# Side-chain swaps in a minibinder for a peroxiredoxin

The target, a thioredoxin-dependent peroxiredoxin: MKNTQETIALPDFDVALVKNDIQSSVNLSTLIQDSGRGLVLYFYPKDNTQGCSVQAVDFSHLKEQFENKGYQIIGVSRDGVKSHQSFITKKSLDIPLISDPDEKLCQYFDVIKEKMMYGKTHLGVVRSTFVFDNSGQMTASYRNVKAKEHAEKLLETL

The starting binder, 90 residues long: DEALLRRLVRRLAFAVAMDDRDEARAVYRELKAAFGDALSLSIANEPAPDAASGEPESRFHVRAEVRKGSSDDRLIVDYYLTYEDFVAHQ

Predicted structure:
Amino acid sequence: MKNTQETIALPDFDVALVKNDIQSSVNLSTLIQDSGRGLVLYFYPKDNTQGCSVQAVDFSHLKEQFENKGYQIIGVSRDGVKSHQSFITKKSLDIPLISDPDEKLCQYFDVIKEKMMYGKTHLGVVRSTFVFDNSGQMTASYRNVKAKEHAEKLLETL
Amino acid sequence: DEALLRRLVRRLAFAVAMDDRDEARAVYRELKAAFGDALSLSIANEPAPDAASGEPESRFHVRAEVRKGSSDDRLIVDYYLTYEDFVAHQ
């Protein structure tokens, strides 16, 4: 469900960005300022799972269309850098991924919640997307999204 | 009976794997309506066989057990879903 009332400032701390086989430490506000592009920042539970693979491939296939509308795309999960490098290679992803194994970014955006899985609960990353304009201001948030068709539907709103 | 269970388990696996909460709830209601208290479900992500590269692929596993009558006999359905299976059916 799209929310235009939620506002979260981009964090002051650096994050571990994996692009192709290169890891770097980046500040997301600086990334927006330097590129002059907005940001689609999406959170997913785990590399190399069915929904997460579908979502990442969808965003990657639509990358050029997002860029034509002035947005770059970055995915976030709690997986390590090596996992992201493998995921990018195996799925031929054209988008970078943030490695957040300490949950610092996930906690900042409040995407760790109890998940019910038929008779058992556990904490996990809730599939969520946050949209920032080229000034670094959040313009929309989507929490509890389904993996299928989300990238396509999001693109239609921009 | 078994065919119905297999169809509903497949729908459940796809819905849960994609975080489609509305569809998952709808399928669960159909399962409960058809099988009631005799139904037992378990759902998990598992390491997939033949994961040869660095990070192993996972598969989504749904197991349904339905107790038949007053005996210990059970109808058991196991359904496995990988990314490759999903892409092949799209």

The site on the target includes a loop and helix spanning N48 to V54, the helical lysines K90 and K91, a strand and loop from K115 to G119, and a basic region formed by R127 and the loop from N144 to K148. The starting binder meets it with parts of three helices, a sheet and their connecting loops. All structures and binding effects described here are computed, and none has been measured.

1. What happens with F60L? The binder's F60, on its second strand, only grazes the target's Q50. The modelled interface improves, and this mutant becomes the running best. Leucine is just as marginal a contact, so the benefit may be indirect. The binder's M18 trades the target's Q50, G51 and V54 for K146, while binder D19 settles against target R127 and binder Q90 against target K148.

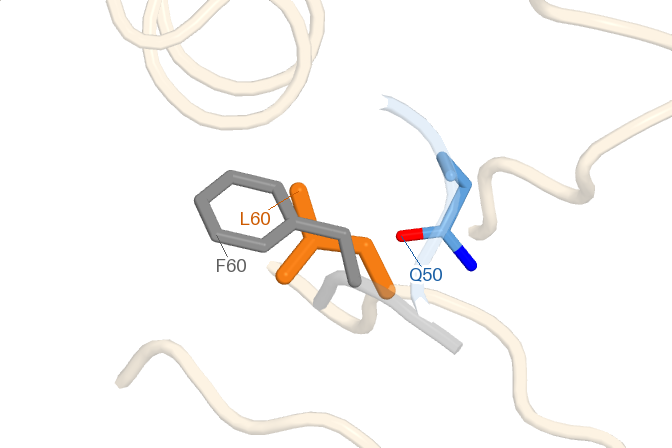
F60L beside the target's Q50, with the old side chain in gray, the new one in orange and target residues in blue. Only one of the repeated predictions is pictured each time, with dashes for its possible hydrogen bonds; the text goes by what most predictions agree on, which may be fewer bonds.

2. How do M18Q and I43Y fare together? On the binder's first helix, M18 rests against the target's K146 and K148 and makes a backbone hydrogen bond with A147. Binder I43, on the first strand, touches target Y118. The result is a predicted gain, and both swaps are carried forward. Q18 keeps only the backbone bond, Y43 lies against target M117, and binder D19 gains a salt bridge to target K115. That charge pair may help, though neither swap can be credited separately.

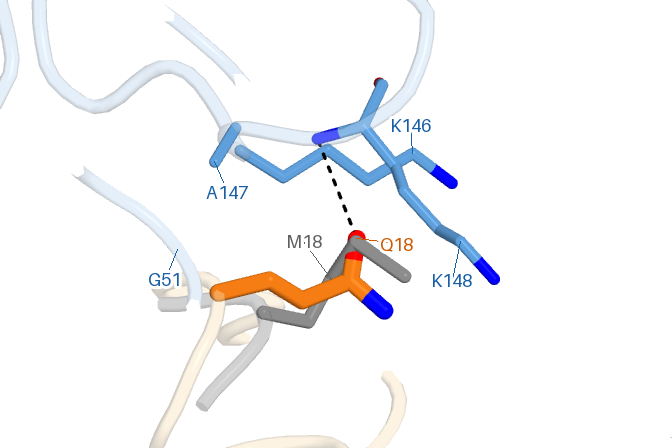
M18Q with the target's G51, K146, A147 and K148.

3. What about combining D19H, R21H, Y28S and L41M? The binder's loop residue D19 forms salt bridges with the target's K115 and R127. On its second helix, R21 hydrogen-bonds to target N144 and Y28 leans on target Y118, which the binder's strand residue L41 just brushes. The predicted loss is large, and the running best stands. The mutant cannot be placed reliably on the target. Removing D19's negative charge is a plausible cause, but so is losing the ring of Y28.

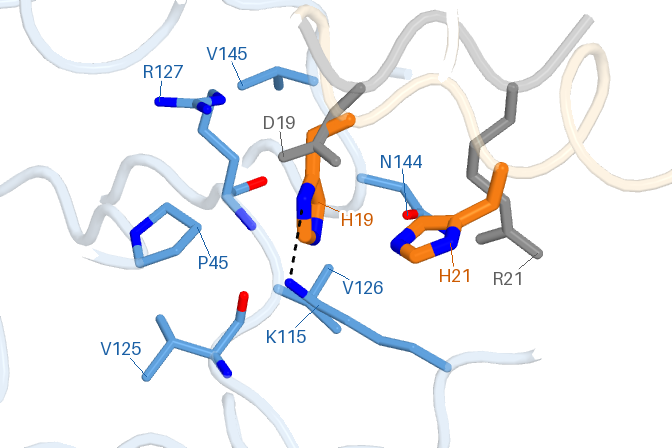
D19H and R21H near target residues including K115, R127 and N144.

4. Where do Q18K and D20Q lead? The binder's Q18 bonds to the target's A147 through its backbone, and its loop residue D20 forms a salt bridge with target K146. The modelled interface deteriorates sharply, leaving no trustworthy pose, and the pair is dropped. Adding a positive charge and removing a negative one probably suits this lysine-rich target loop poorly.

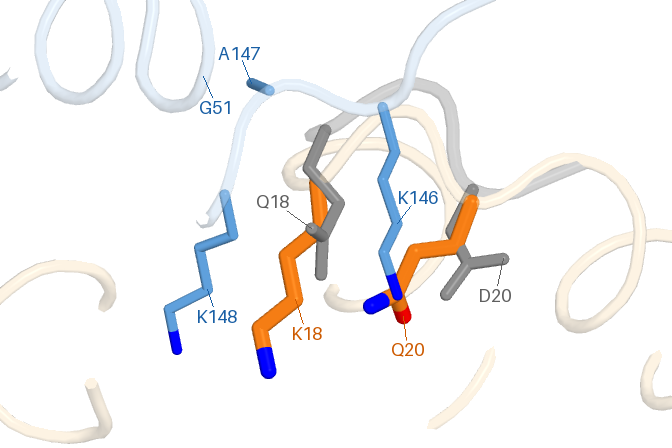
Q18K and D20Q, laid onto the earlier design's pose, with the target's G51, K146, A147 and K148.

5. What does the charge reversal E57K do? E57, on the binder's second strand, makes only faint contact with the target's K90 and K91. A predicted loss follows, so glutamate stays. K57 finds no lasting partner, and although a few contacts appear elsewhere, binder D19 loses its salt bridge to target K115. Repulsion from the nearby target lysines may shift the binder.

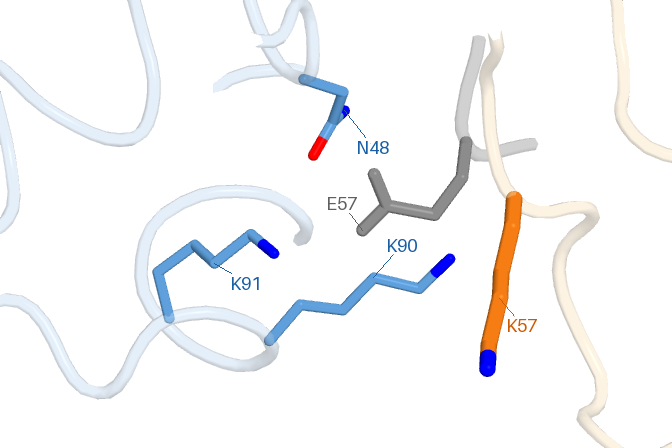
E57K with the target's N48, K90 and K91.

6. How does the binder respond to D19W with L81T? Its D19 pairs with the target's K115 and R127, while L81, on its third strand, has a backbone-mediated hydrogen bond with target Q50. This mutant brings a large predicted loss and is set aside. No dependable binding pose emerges. Tryptophan is bulky and cannot form salt bridges, which could explain the result, although L81T may contribute.

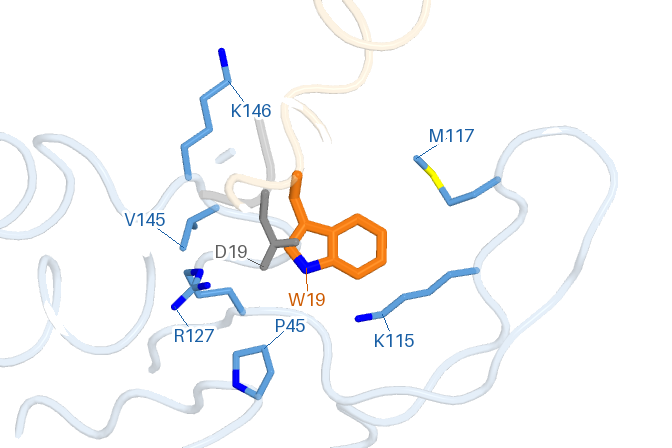
D19W among target residues including K115, M117, R127 and K146.

7. What comes of Q18F alone? The binder's Q18 engages the target through its backbone bond with A147. The modelled interface deteriorates greatly, and glutamine is retained. F18 keeps that bond and presses against the target's G51, V54 and A147, but binder D19 loses its bridge to target K115 and binder R21 sits less closely against target N144. The ring seems to make its contacts at the expense of its neighbours.

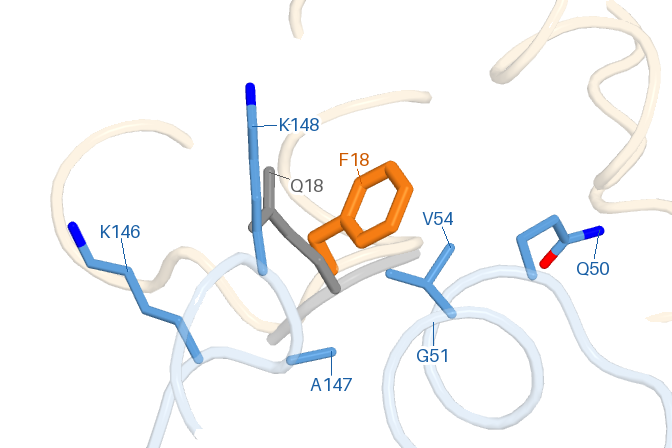
Q18F with the target's Q50, G51, V54 and K146 to K148.

8. And if Q18A is paired with F86Y? The binder's Q18 has its backbone bond to the target's A147, and F86, on its third helix, nestles against target Q50, V54 and K148. The modelled interface deteriorates, so neither swap is kept. A18 preserves the backbone bond, but Y86 loses touch with target K148, and the bridge from binder D19 to target K115 disappears. Either the shorter side chain or the added hydroxyl could be responsible.

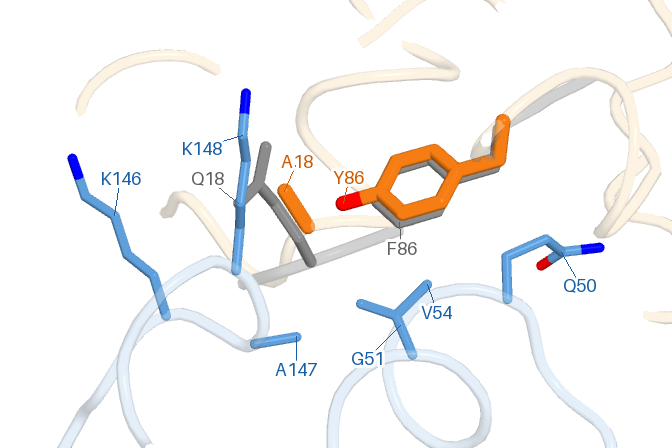
F86Y and Q18A with the target's Q50, G51, V54 and K146 to K148.

9. What is the effect of F86L? The binder's phenylalanine contacts the target's Q50, V54 and K148. This is a predicted gain, and it makes a new running best. Leucine still meets Q50 and V54 and adds a backbone-mediated hydrogen bond with K148. Target Q50 also gains hydrogen bonds from binder N45 and S58, while binder L81 exchanges its bond to Q50 for a packing contact. A smaller hydrophobic side chain may let the binder settle better around that glutamine.

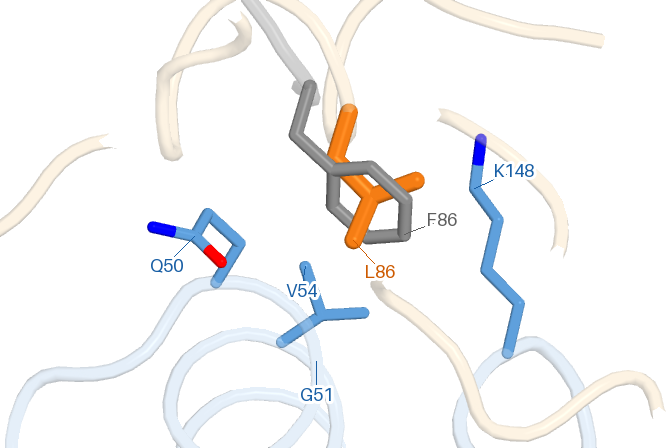
F86L with the target's Q50, G51, V54 and K148.

10. How does R21Q do on its own? The binder's R21 lies against the target's N144 and hydrogen-bonds to it. The modelled interface comes out about the same, and the swap is not adopted. Q21 merely skims N144, and binder E55 parts from target K90. The arginine's hydrogen bond apparently contributes little.

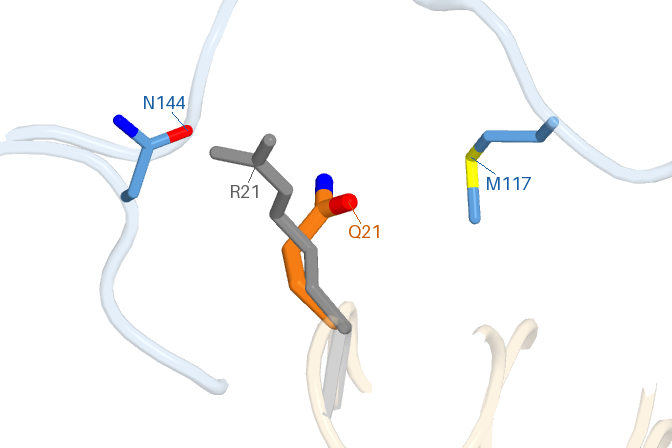
R21Q with the target's M117 and N144.

11. What follows from A24E, N45F, L60Y and Q90I? The binder's A24, on the second helix, sits against the target's Y118, and its strand residue N45 hydrogen-bonds to target Q50. Binder L60 and Q90 lightly touch target Q50 and K148, respectively. Together they give a large predicted loss and are discarded. E24 only grazes target M116 and Y118, F45 rests on target T49 without the Q50 bond, and Y60 and I90 remain peripheral. Binder A17 also loses its backbone bond to target G51, and binder E57 its salt bridge to target K91. The bulkier side chains may displace the binder, but no one swap is isolated.

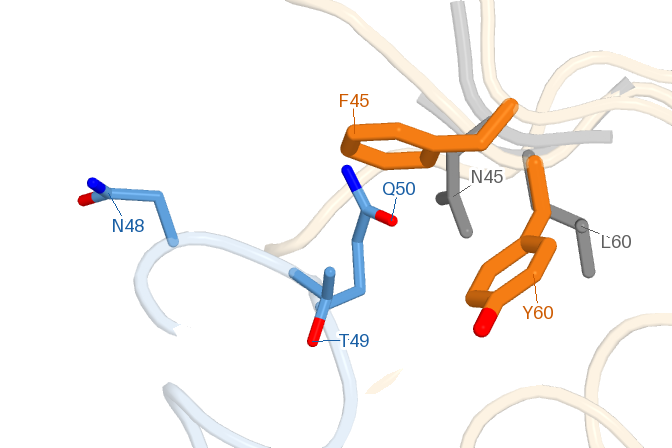
N45F and L60Y with the target's N48, T49 and Q50.

12. How about A17G, D20N, R25Y and R59K? The binder's A17 shares a backbone bond with the target's G51, and its D20 pairs with target K146. Binder R25 has a backbone-mediated bond with target Y118, and binder R59 brushes target Q50. The modelled interface deteriorates badly, and the running best is unchanged. G17 keeps its bond and K59 stays marginal, but N20 touches K146 without a salt bridge, and Y25 trades the Y118 bond for contact with target M116. Binder D19 also loses target K115. Lost charge pairing is one likely cause, and glycine may loosen the first helix as well.

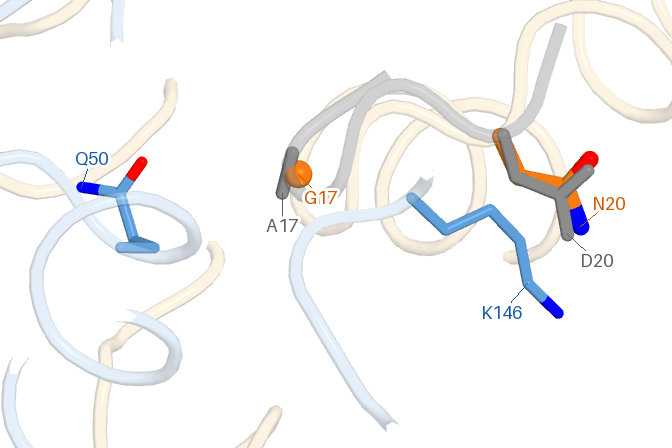
A17G and D20N with the target's Q50 and K146.

13. What does E30Q change? E30, on the binder's second helix, has no persistent contact with the target. There is no clear predicted gain or loss, and glutamate remains. Q30 is equally uninvolved, so this charge is probably too remote to matter.

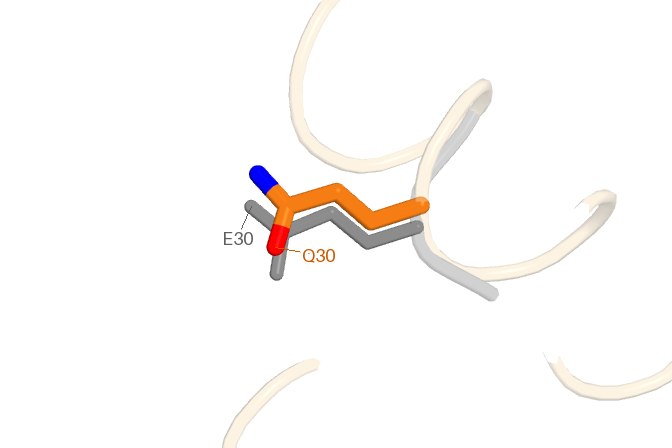
E30Q, with no target residue close enough to be drawn.

14. What results from R21Q, V27A, Y43G and P47L together? The binder's R21 hydrogen-bonds to the target's N144, and its Y43 lies against target M117 and Y118. Binder V27, in the second helix, and P47, in the first strand, have no regular target partners. The modelled interface improves, and all four enter the running best. Q21 and G43 make only glancing contacts, and A27 and L47 no steady ones. Elsewhere, binder V16 closes on target Y118, binder Y28 on target G119 and binder D19 on target R127, while some contact with target K90 and K91 is lost. Removing Y43's ring may make room for the target's Y118 loop. R21Q alone changed little, but the credit cannot be assigned further.

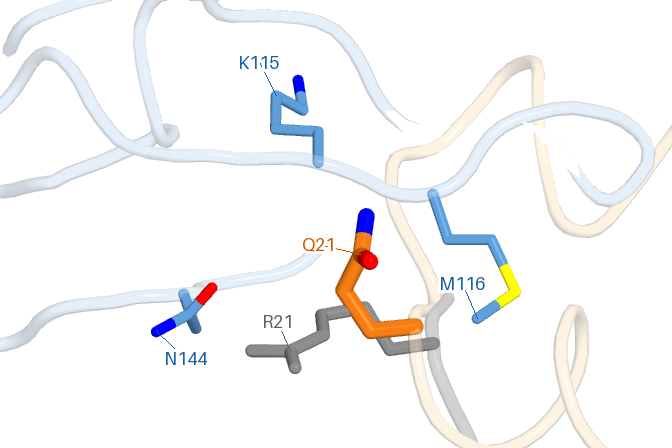
R21Q with the target's K115, M116 and N144.

15. How do L12I and D19K work out? L12, on the binder's first helix, touches the target's Y118, and binder D19 bridges target K115 and R127. The outcome is a large predicted loss, and both swaps are left behind. The mutant has no convincing pose. Lysine at 19 would face positive charges, and the histidine and tryptophan mutants also fared poorly. This suggests that the acid matters, although each of those replacements came with other swaps.

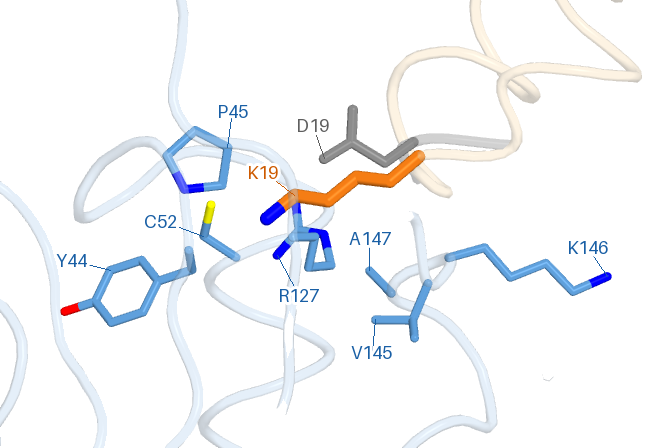
D19K, laid onto the earlier design's pose, near target residues including P45, C52, R127 and K146.

16. What happens with P56Q? The binder's P56, on the second strand, is only just in reach of the target's K90. The modelled interface is essentially unchanged, so proline is kept. Q56 gains a backbone-mediated hydrogen bond with K90, but such a bond at the rim, probably competing with water, seems to add little.

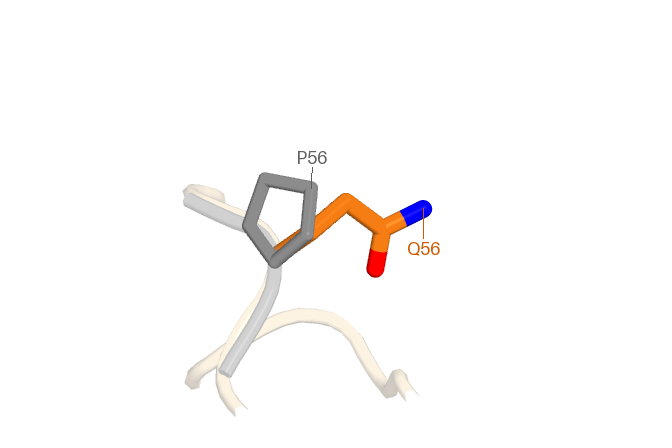
P56Q, with no target residue close enough to be drawn.

17. How does Q18F fare in the current running best? The binder's Q18 still makes its backbone bond with the target's A147. The modelled interface deteriorates severely, and the swap is rejected. This time no credible pose is found. Poor results in both backgrounds suggest that a rigid ring fits this spot less well than flexible, neutral glutamine.

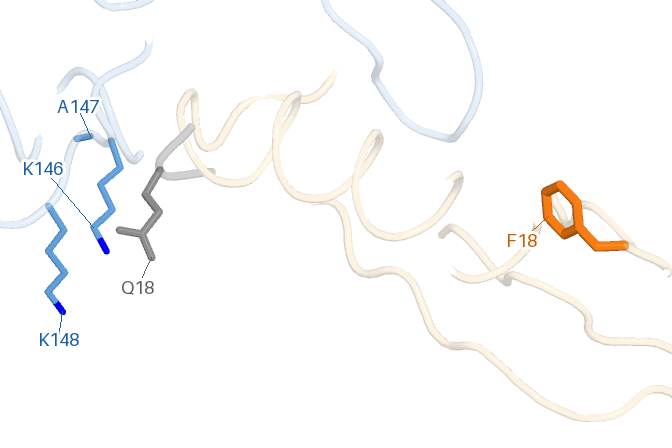
Q18F, laid onto the earlier design's pose, with the target's K146, A147 and K148.

The best design overall is mutant 14, which differs from the start by M18Q, R21Q, V27A, I43G, P47L, F60L and F86L. It represents a large predicted gain over the starting binder, and its interface is modelled with confidence.

Its sequence: DEALLRRLVRRLAFAVAQDDQDEARAAYRELKAAFGDALSLSGANELAPDAASGEPESRLHVRAEVRKGSSDDRLIVDYYLTYEDLVAHQ

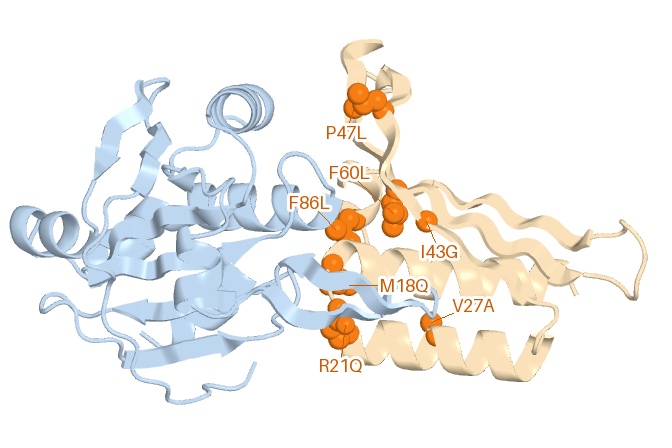
The final complex, with the target in pale blue, the binder in pale orange and side chains that differ from the start as orange spheres.

What does this target want from a binder? The predictions favor acidic side chains facing its basic residues: binder D19 against target K115 and R127, D20 against K146, and E57 near K91. Only position 57 was varied alone, so the case for the aspartates rests on combined swaps. Just before them, binder A17 and Q18 make backbone bonds with target G51 and A147, with glutamine the favored side chain at 18.

The predictions also favor hydrophobic cover for the target's M117 and Y118, supplied by binder L12, V16, Y28 and V62, with no need for a large residue at 43. Around target Q50 and V54, the best design combines hydrogen bonds from binder N45 and S58 with packing from L81, Y83 and L86, while the binder's tail hydrogen-bonds to target K148. Leucine is preferred to phenylalanine at binder positions 60 and 86, whereas 21, 30 and 56 tolerate glutamine. The changes to avoid, on these predictions, are phenylalanine at 18, loss of the acids at 19 and 20, and positive charge opposite the target's lysines and arginine.